# Editing a minibinder against EutP

A lysine on a helix of the ethanolamine utilization protein EutP lay where the starting binder's N-terminus, second helix and following loop came together. The binder, a 78-residue miniprotein, was edited stepwise, each variant being made from and compared with the best design so far, the incumbent. Every gain, loss and tie described here is a computational estimate, as is every structure; nothing was measured.

Target sequence: MKTLLLIGRTGSGKTTLTQVLNKECVQYKKTQAVEVCENIIDTPGEYIENRAYYKALIVSSVEADIIAFIQDCTEEESLFPPEFAGAFQKTVIGIITKIDLCKCENSIKRAQKLLEVAGAKKIFKISSTENSGIDEIKKYIQ

Starting binder: MELIFAMLSQLWDSIKKAEKLNEKGNKKKLRKLRKLRRKLRKLARDYGLDPDNSEENEKRFMRKIRRKMREFMRIVKQ

Predicted complex (target, then binder):
């Protein structure tokens, strides 16, 4: 099971996604009698919101196998600099959150473009409150 | 910063591989490897949060990482 580091602003749905993914990790441990559960590393939202913490983000990725940039589909701007993914020297994916709150495809397309400009390779679309799209992420980090 | 990240990543991966190899073997060595990985995690966190970006501070952290590399080599040779 791969370790996933989540990077996203405060309020992007990052903590909710962490809780959903960790809940599934606990179920997996019980089934296999394995004590490993902390495969999801949540970073403080302020780390991407303040350039002074970018070094901390990059160094935190040392323990991770995959980096995920979290973009709220209701946000029109990205906090991720262009090609920020290149700083991590790890596979970087994108996750668009809160798709249940987006009323048109243009918001989702905008979020996808922002993540692509930041250098994310594979982009997932989810709603944690509707439990939509979560299984695809679980399969990818399997 | 790129060199330090590469050194941290390489050492982290090496320790994890060694832990895996010793998972059902030498429990004393496994315990030492796990303790070293925790020390490395702390060192990485200290570096990442340190606001000092001077060349002198970079050299200081490089020396700390090299000491952890030597400790790793001593453990795996036991």
């Amino acid at each position: 099971m791969k370790t996933l580091l989540l990077i996203g602003r405060t309020g992007s749905g990052k903590t909710t996604l962490t809780q959903v993914l960790n809940k599934e990790c606990v179920q997996y441990k019980k089934t296999q009698a394995v004590e490993v559960c902390e495969n999801i590393i949540d970073t403080p939202g302020e780390y991407i919101e303040n350039r002074a913490y970018y070094k901390a983000l990059i160094v935190s990725s040392v323990e991770a196998d995959i980096i995920a940039f979290i973009q709220d589909c209701t946000e029109e701007e990205s906090l991720f600099p262009p090609e920020f993914a290149g700083a991590f020297q790890k596979t970087v994916i994108g996750i668009i959150t809160k798709i249940d709150l987006c009323k048109c495809e243009n918001s989702i397309k905008r979020a996808q473009k922002l993540l692509e400009v930041a250098g994310a390779k594979k982009i997932f679309k989810i709603s944690s409150t509707e439990n939509s799209g979560i299984d695809e992420i679980k399969k990818y980090i399997q | 910063m790129e060199l330090i990240f590469a050194m941290l990543s390489q050492l982290w991966d090496s320790i994890k591989k060694a832990e895996k190899l010793n998972e059902k073997g030498n429990k004393k060595k496994l315990r030492k490897l796990r303790k070293l990985r925790r020390k490395l995690r702390k060192l990485a966190r200290d570096y990442g949060l340190d606001p000092d970006n001077s060349e002198e501070n970079e050299k200081r952290f490089m020396r700390k990482i090299r000491r952890k590399m030597r400790e790793f080599m001593r453990i795996v040779k036991q």

Initially, that lysine, target Lys55, contacted binder Met1, Tyr47, Asp50 and Asn53. The binder's first helix rested on target Val62, and its Arg41 formed a salt bridge with target Glu63.

## Variant 1

The variant changing binder tyrosine 47 to phenylalanine was predicted to bind about as well as the start, which remained the incumbent. This second-helix residue lost contact with target Val59 but kept its packing and backbone hydrogen bond with Lys55, suggesting that the hydroxyl was dispensable.

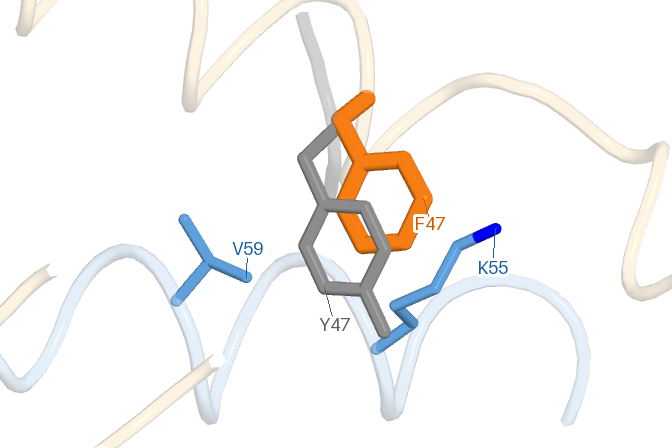
Tyrosine 47 to phenylalanine, with the old side chain gray, the new one orange, and target Lys55 and Val59 blue. Throughout, dashed lines are the polar contacts of just the one model drawn; the text counts only contacts that most of the models share.

## Variant 2

With binder tyrosine 47 changed to arginine, glycine 48 to alanine and asparagine 53 to glutamine, predicted binding went down. The original residues had engaged target Lys55, Ala56 and Val59. The variant could not be placed reliably, so its contacts offered no explanation.

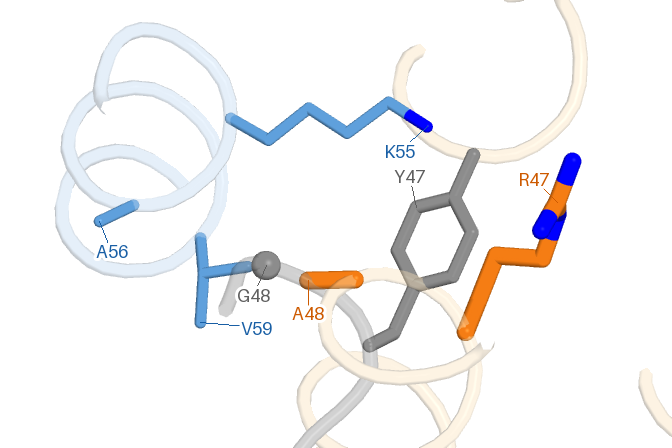
Glycine 48 to alanine and tyrosine 47 to arginine, with target Lys55, Ala56 and Val59.

## Variant 3

Changing binder arginine 45 to methionine brought a gain in predicted affinity, and the edit was kept. On the second helix, arginine had only grazed target Val59, whereas methionine lay against target Tyr47, as binder Leu49 now did too. Nonpolar packing on that ring plausibly outweighed the lost contact between the binder's own Tyr47 and target Val59.

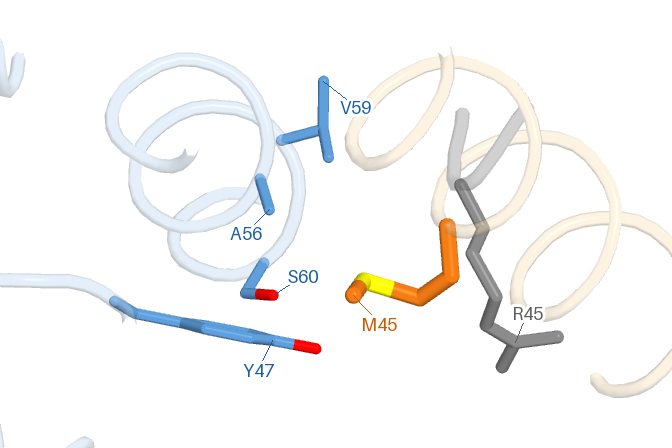
Arginine 45 to methionine, with target Tyr47, Ala56, Val59 and Ser60.

## Variant 4

Changing binder phenylalanine 5 to lysine, alanine 18 to glycine and tyrosine 47 to phenylalanine gave much tighter modelled binding and a new incumbent. Position 5, on the first helix, left target Ile58 and Gln89 but stayed on Val62. Binder Phe47 reached target Val59, while position 18 still made no lasting contact.

Elsewhere, binder Lys16 gained a salt bridge with target Asp65 and a hydrogen bond to the Glu63 backbone. These may have helped, but no single edit could be credited.

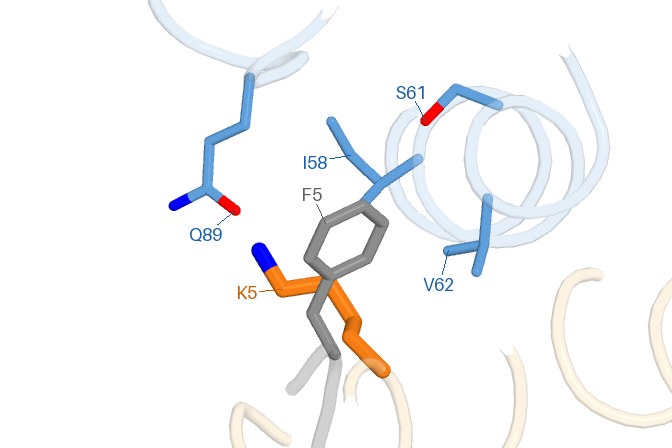
Phenylalanine 5 to lysine, with target Ile58, Val62 and Gln89.

## Variant 5

The variant changing binder tryptophan 12 to phenylalanine was predicted to bind about equally well and was not adopted. The smaller first-helix ring kept target Glu63 but lost Val62, perhaps offset by new contacts from binder Lys16 and Arg37.

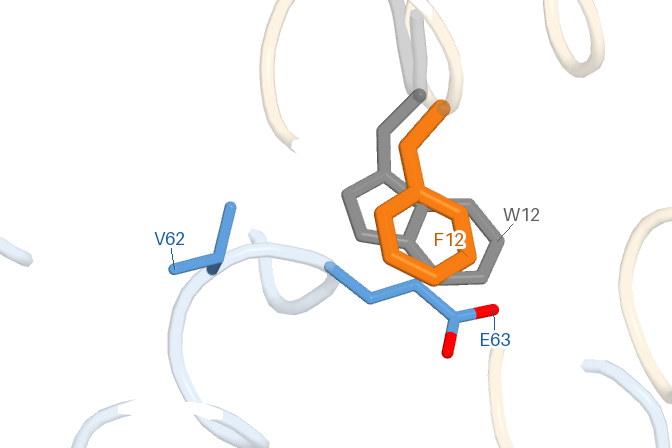
Tryptophan 12 to phenylalanine, with target Val62 and Glu63.

## Variant 6

When binder arginine 34 was changed to leucine, predicted binding went up, and the edit was carried forward. This second-helix arginine had hydrogen-bonded to the backbone of target Val36 but sat near the similarly charged Lys29. Leucine packed against target Val36 and Glu38, and binder Arg37 also settled onto Glu38. Less repulsion and more packing probably repaid the lost bond.

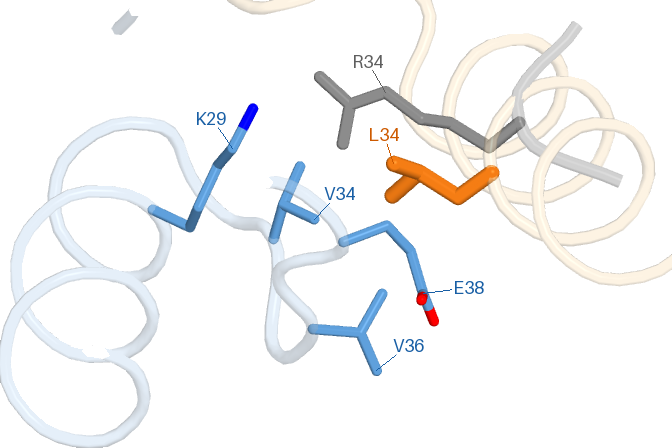
Arginine 34 to leucine, with target Lys29, Val36 and Glu38.

## Variant 7

As a result of changing binder leucine 8 to phenylalanine and glycine 48 to serine, computed affinity fell. Both new side chains added packing, but the backbone-to-backbone hydrogen bond from position 48 to target Ala56 disappeared, as did the backbone bonds linking binder Phe47 and Asp50 to target Lys55. A side chain at 48 may have obstructed this close approach, though neither edit was tested alone.

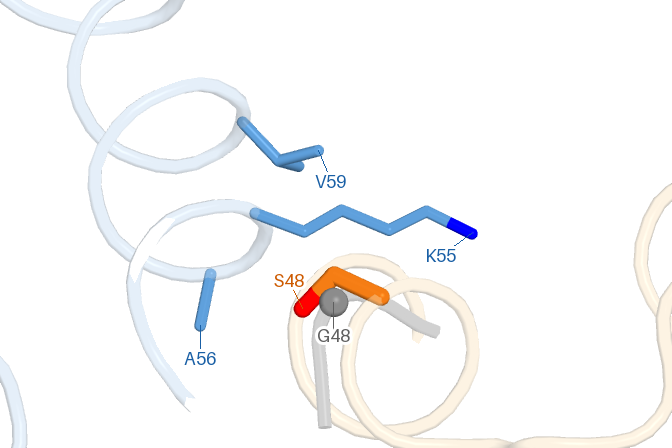
Glycine 48 to serine, with target Lys55, Ala56 and Val59.

## Variant 8

Changing binder asparagine 22 to alanine and leucine 49 to glutamate produced tighter predicted binding, and both edits were kept. Position 22 had no persistent target contact before or after. At the end of the second helix, Glu49 gave up target Ala56 but still lay against Tyr47 and Tyr53, adding a hydrogen bond to Tyr47. Binder Glu23 gained a salt bridge with target Lys29, while binder Met45 eased off target Tyr47.

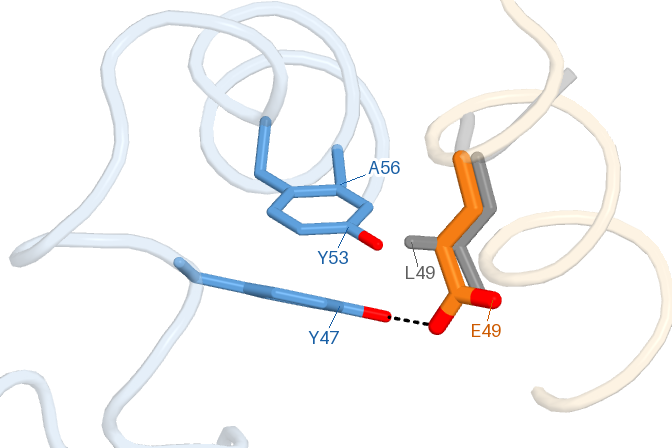
Leucine 49 to glutamate, with target Tyr47, Tyr53 and Ala56.

## Variant 9

The variant changing binder lysine 5 to histidine and serine 9 to methionine was predicted to bind far worse. His5 moved from target Val62 to Ile58, Phe88 and Gln89, and Met9 pressed on the valine that serine had only brushed. The binder shifted, and its Lys16 lost target Glu63 and Asp65, a cost the new packing apparently could not cover.

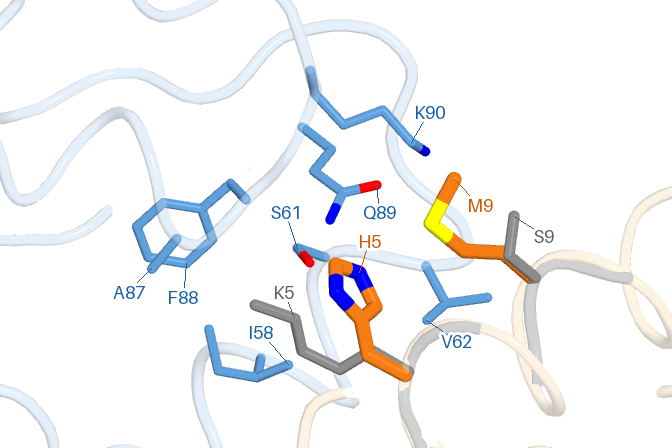
Lysine 5 to histidine and serine 9 to methionine, with the old binder overlaid on the new pose beside target Ile58, Val62, Phe88 and Gln89.

## Variant 10

With binder tryptophan 12 changed to phenylalanine and arginine 37 to aspartate, predicted binding dropped sharply. No dependable pose emerged. Arg37, on the second helix, had hydrogen-bonded to target Thr3, rested on Glu38 and paired with Glu63. Since Phe12 alone had been tolerated, the likelier cause was a negative charge facing those glutamates.

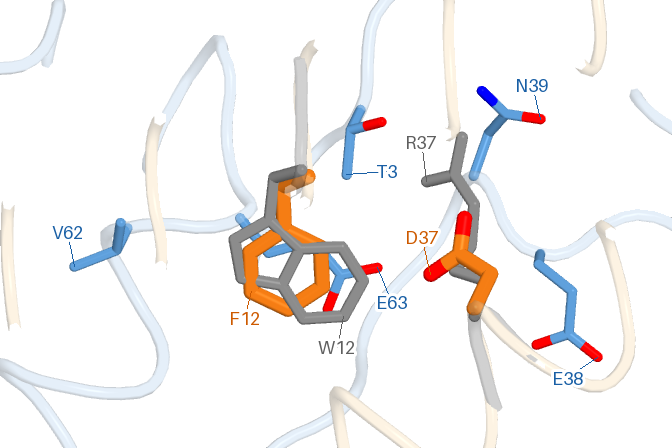
Arginine 37 to aspartate and tryptophan 12 to phenylalanine, overlaid on the earlier pose beside target Thr3, Glu38, Val62 and Glu63.

## Variant 11

Returning binder glutamate 49 to leucine cost predicted affinity, so glutamate stayed. Leucine regained target Ala56 but could not hydrogen-bond to target Tyr47. Because binder Ala22 remained, this isolated glutamate's benefit, probably its ability both to pack against a tyrosine ring and to accept a bond from its hydroxyl.

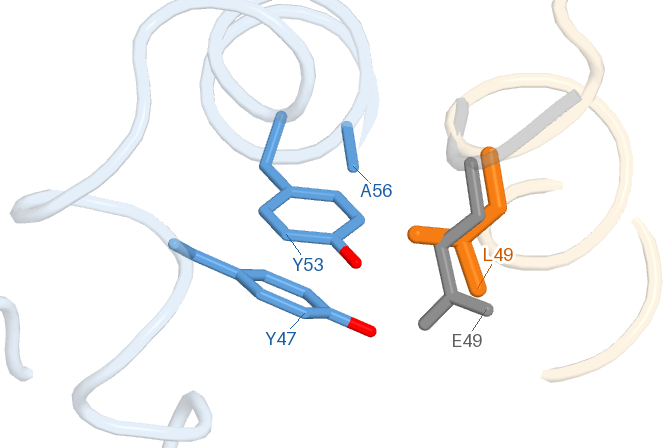
Glutamate 49 to leucine, with target Tyr47, Tyr53 and Ala56.

## Variant 12

Changing binder tryptophan 12 to tyrosine left modelled binding steady and the incumbent in place. Tyrosine covered target Val62 and Glu63 as tryptophan had. Binder Lys16 took over the bond to target Thr3 from binder Arg37, which turned to target Asn39 and the Glu38 backbone.

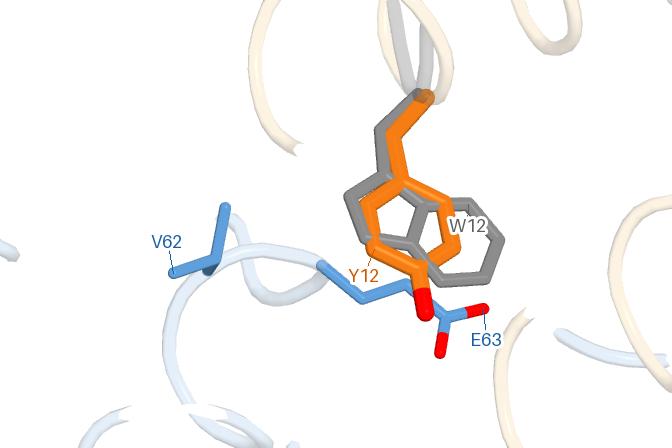
Tryptophan 12 to tyrosine, with target Val62 and Glu63.

## Variant 13

The variant changing binder lysine 5 to leucine was expected to bind about as well, and lysine stayed. Leucine kept target Val62 and added Val59, while binder Leu8 and Met1 lost those respective contacts. The tie suggested that lysine's charge was unnecessary here.

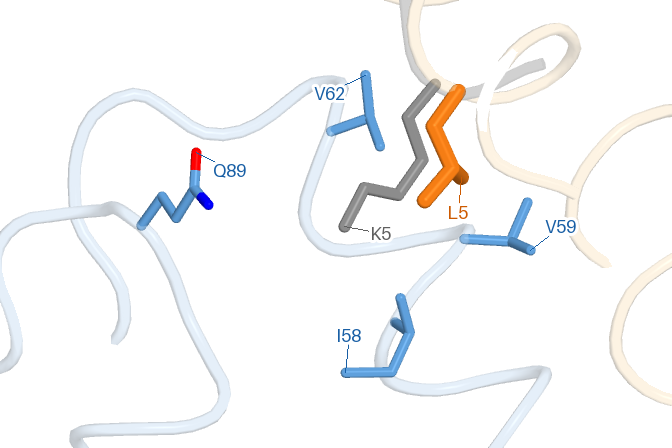
Lysine 5 to leucine, with target Ile58, Val59, Val62 and Gln89.

## Variant 14

When binder tryptophan 12 was changed to phenylalanine in this later incumbent, predicted binding stayed put, and tryptophan was retained. The ring again lost target Val62 and kept Glu63, while hydrogen bonds from binder Lys16 and Arg37 rearranged.

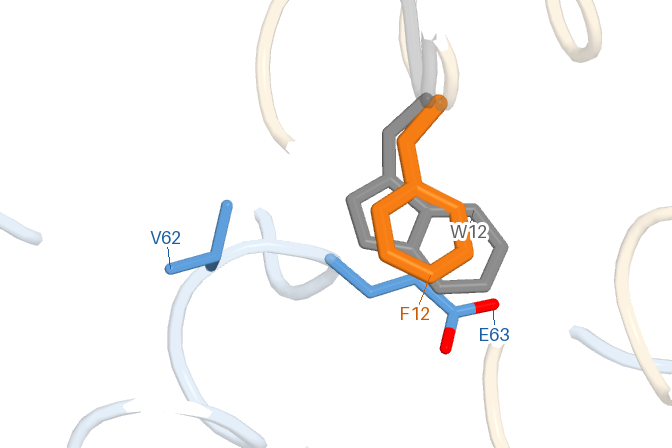
Tryptophan 12 to phenylalanine, beside target Val62 and Glu63.

## Variant 15

As a result of changing binder arginine 41 to glutamine, much predicted affinity was lost. From the second helix, arginine had formed salt bridges with target Glu38 and Glu63, bonded to the Glu38 backbone and leaned on Ile41. Glutamine held only Glu63, through packing and a hydrogen bond. A shorter, neutral side chain apparently could not span the acidic pair.

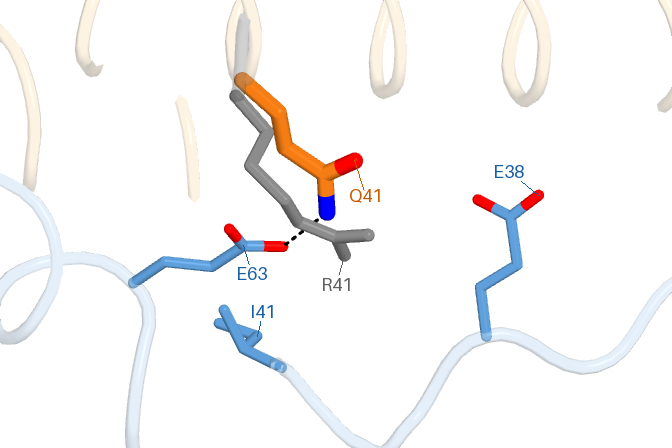
Arginine 41 to glutamine, with target Glu38, Ile41 and Glu63.

## Variant 16

Changing binder asparagine 53 to glutamine gave essentially steady computed binding, so the incumbent stood. The longer loop residue lost its hydrogen bond to target Lys55 and merely skimmed it, implying that this bond contributed little.

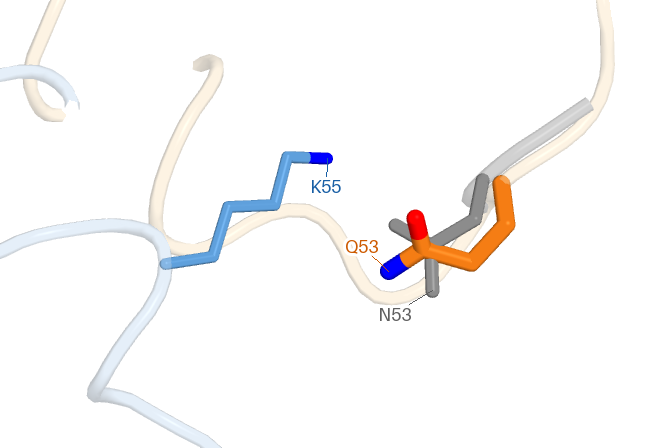
Asparagine 53 to glutamine, with target Lys55.

## Variant 17

The variant changing binder arginine 37 to glycine, methionine 45 to tyrosine and aspartate 50 to glutamate was predicted to bind far worse. Its placement was uncertain, leaving the cause unresolved. Glycine removed a salt bridge to target Glu63, and tyrosine may have crowded the surface around target Thr43 and Ser60, which methionine had touched lightly. The third edit could have disturbed the backbone bond with target Lys55.

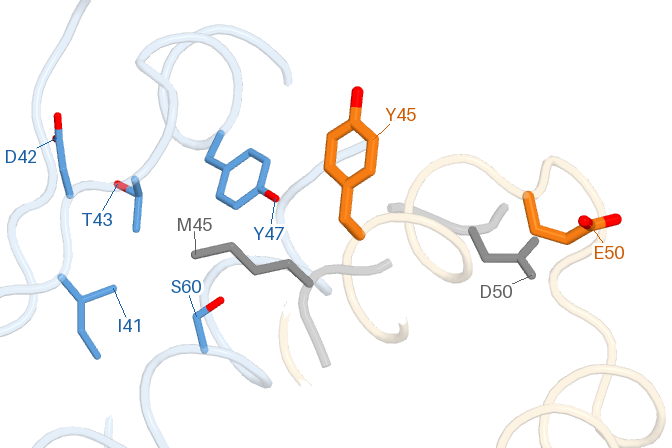
Methionine 45 to tyrosine and aspartate 50 to glutamate, overlaid on the earlier pose beside target Ile41, Asp42, Thr43, Tyr47 and Ser60.

## The final design

Variant 8 was the best overall, with a confidently modelled interface and far better predicted binding than the start. It carried the new binder residues Lys5, Gly18, Ala22, Leu34, Met45, Phe47 and Glu49.

Final binder: MELIKAMLSQLWDSIKKGEKLAEKGNKKKLRKLLKLRRKLRKLAMDFGEDPDNSEENEKRFMRKIRRKMREFMRIVKQ

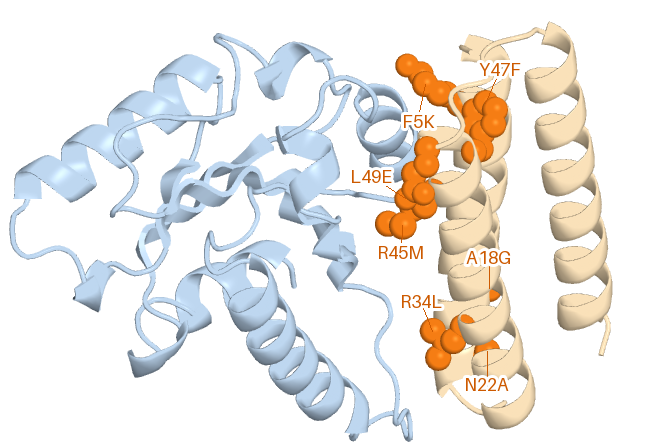
The final complex, with the target pale blue, the binder pale orange and side chains differing from the start as orange spheres.

## What EutP wants from a binder

The predictions favored long, positive side chains facing the target's acidic patch: binder Arg41 most clearly, and probably Arg37, at target Glu38 and Glu63, supported by binder Lys16 at target Asp65. Elsewhere on the binder, they preferred leucine at 34 and methionine at 45 over arginine, and glutamate over leucine at 49, beside the target's tyrosines.

Along the target helix from Lys55 to Glu63, the favored designs kept an aromatic ring at binder position 47 and glycine at 48, with their backbone hydrogen bonds intact. Binder position 12 accepted tryptophan, tyrosine or phenylalanine, and position 5 accepted lysine or leucine.

The predictions argued against removing positive charge at binder positions 37 or 41, or placing it near target Lys29. More tentatively, since these edits came in groups, they disfavored a side chain at binder position 48, a ring at 5 and added bulk at 9.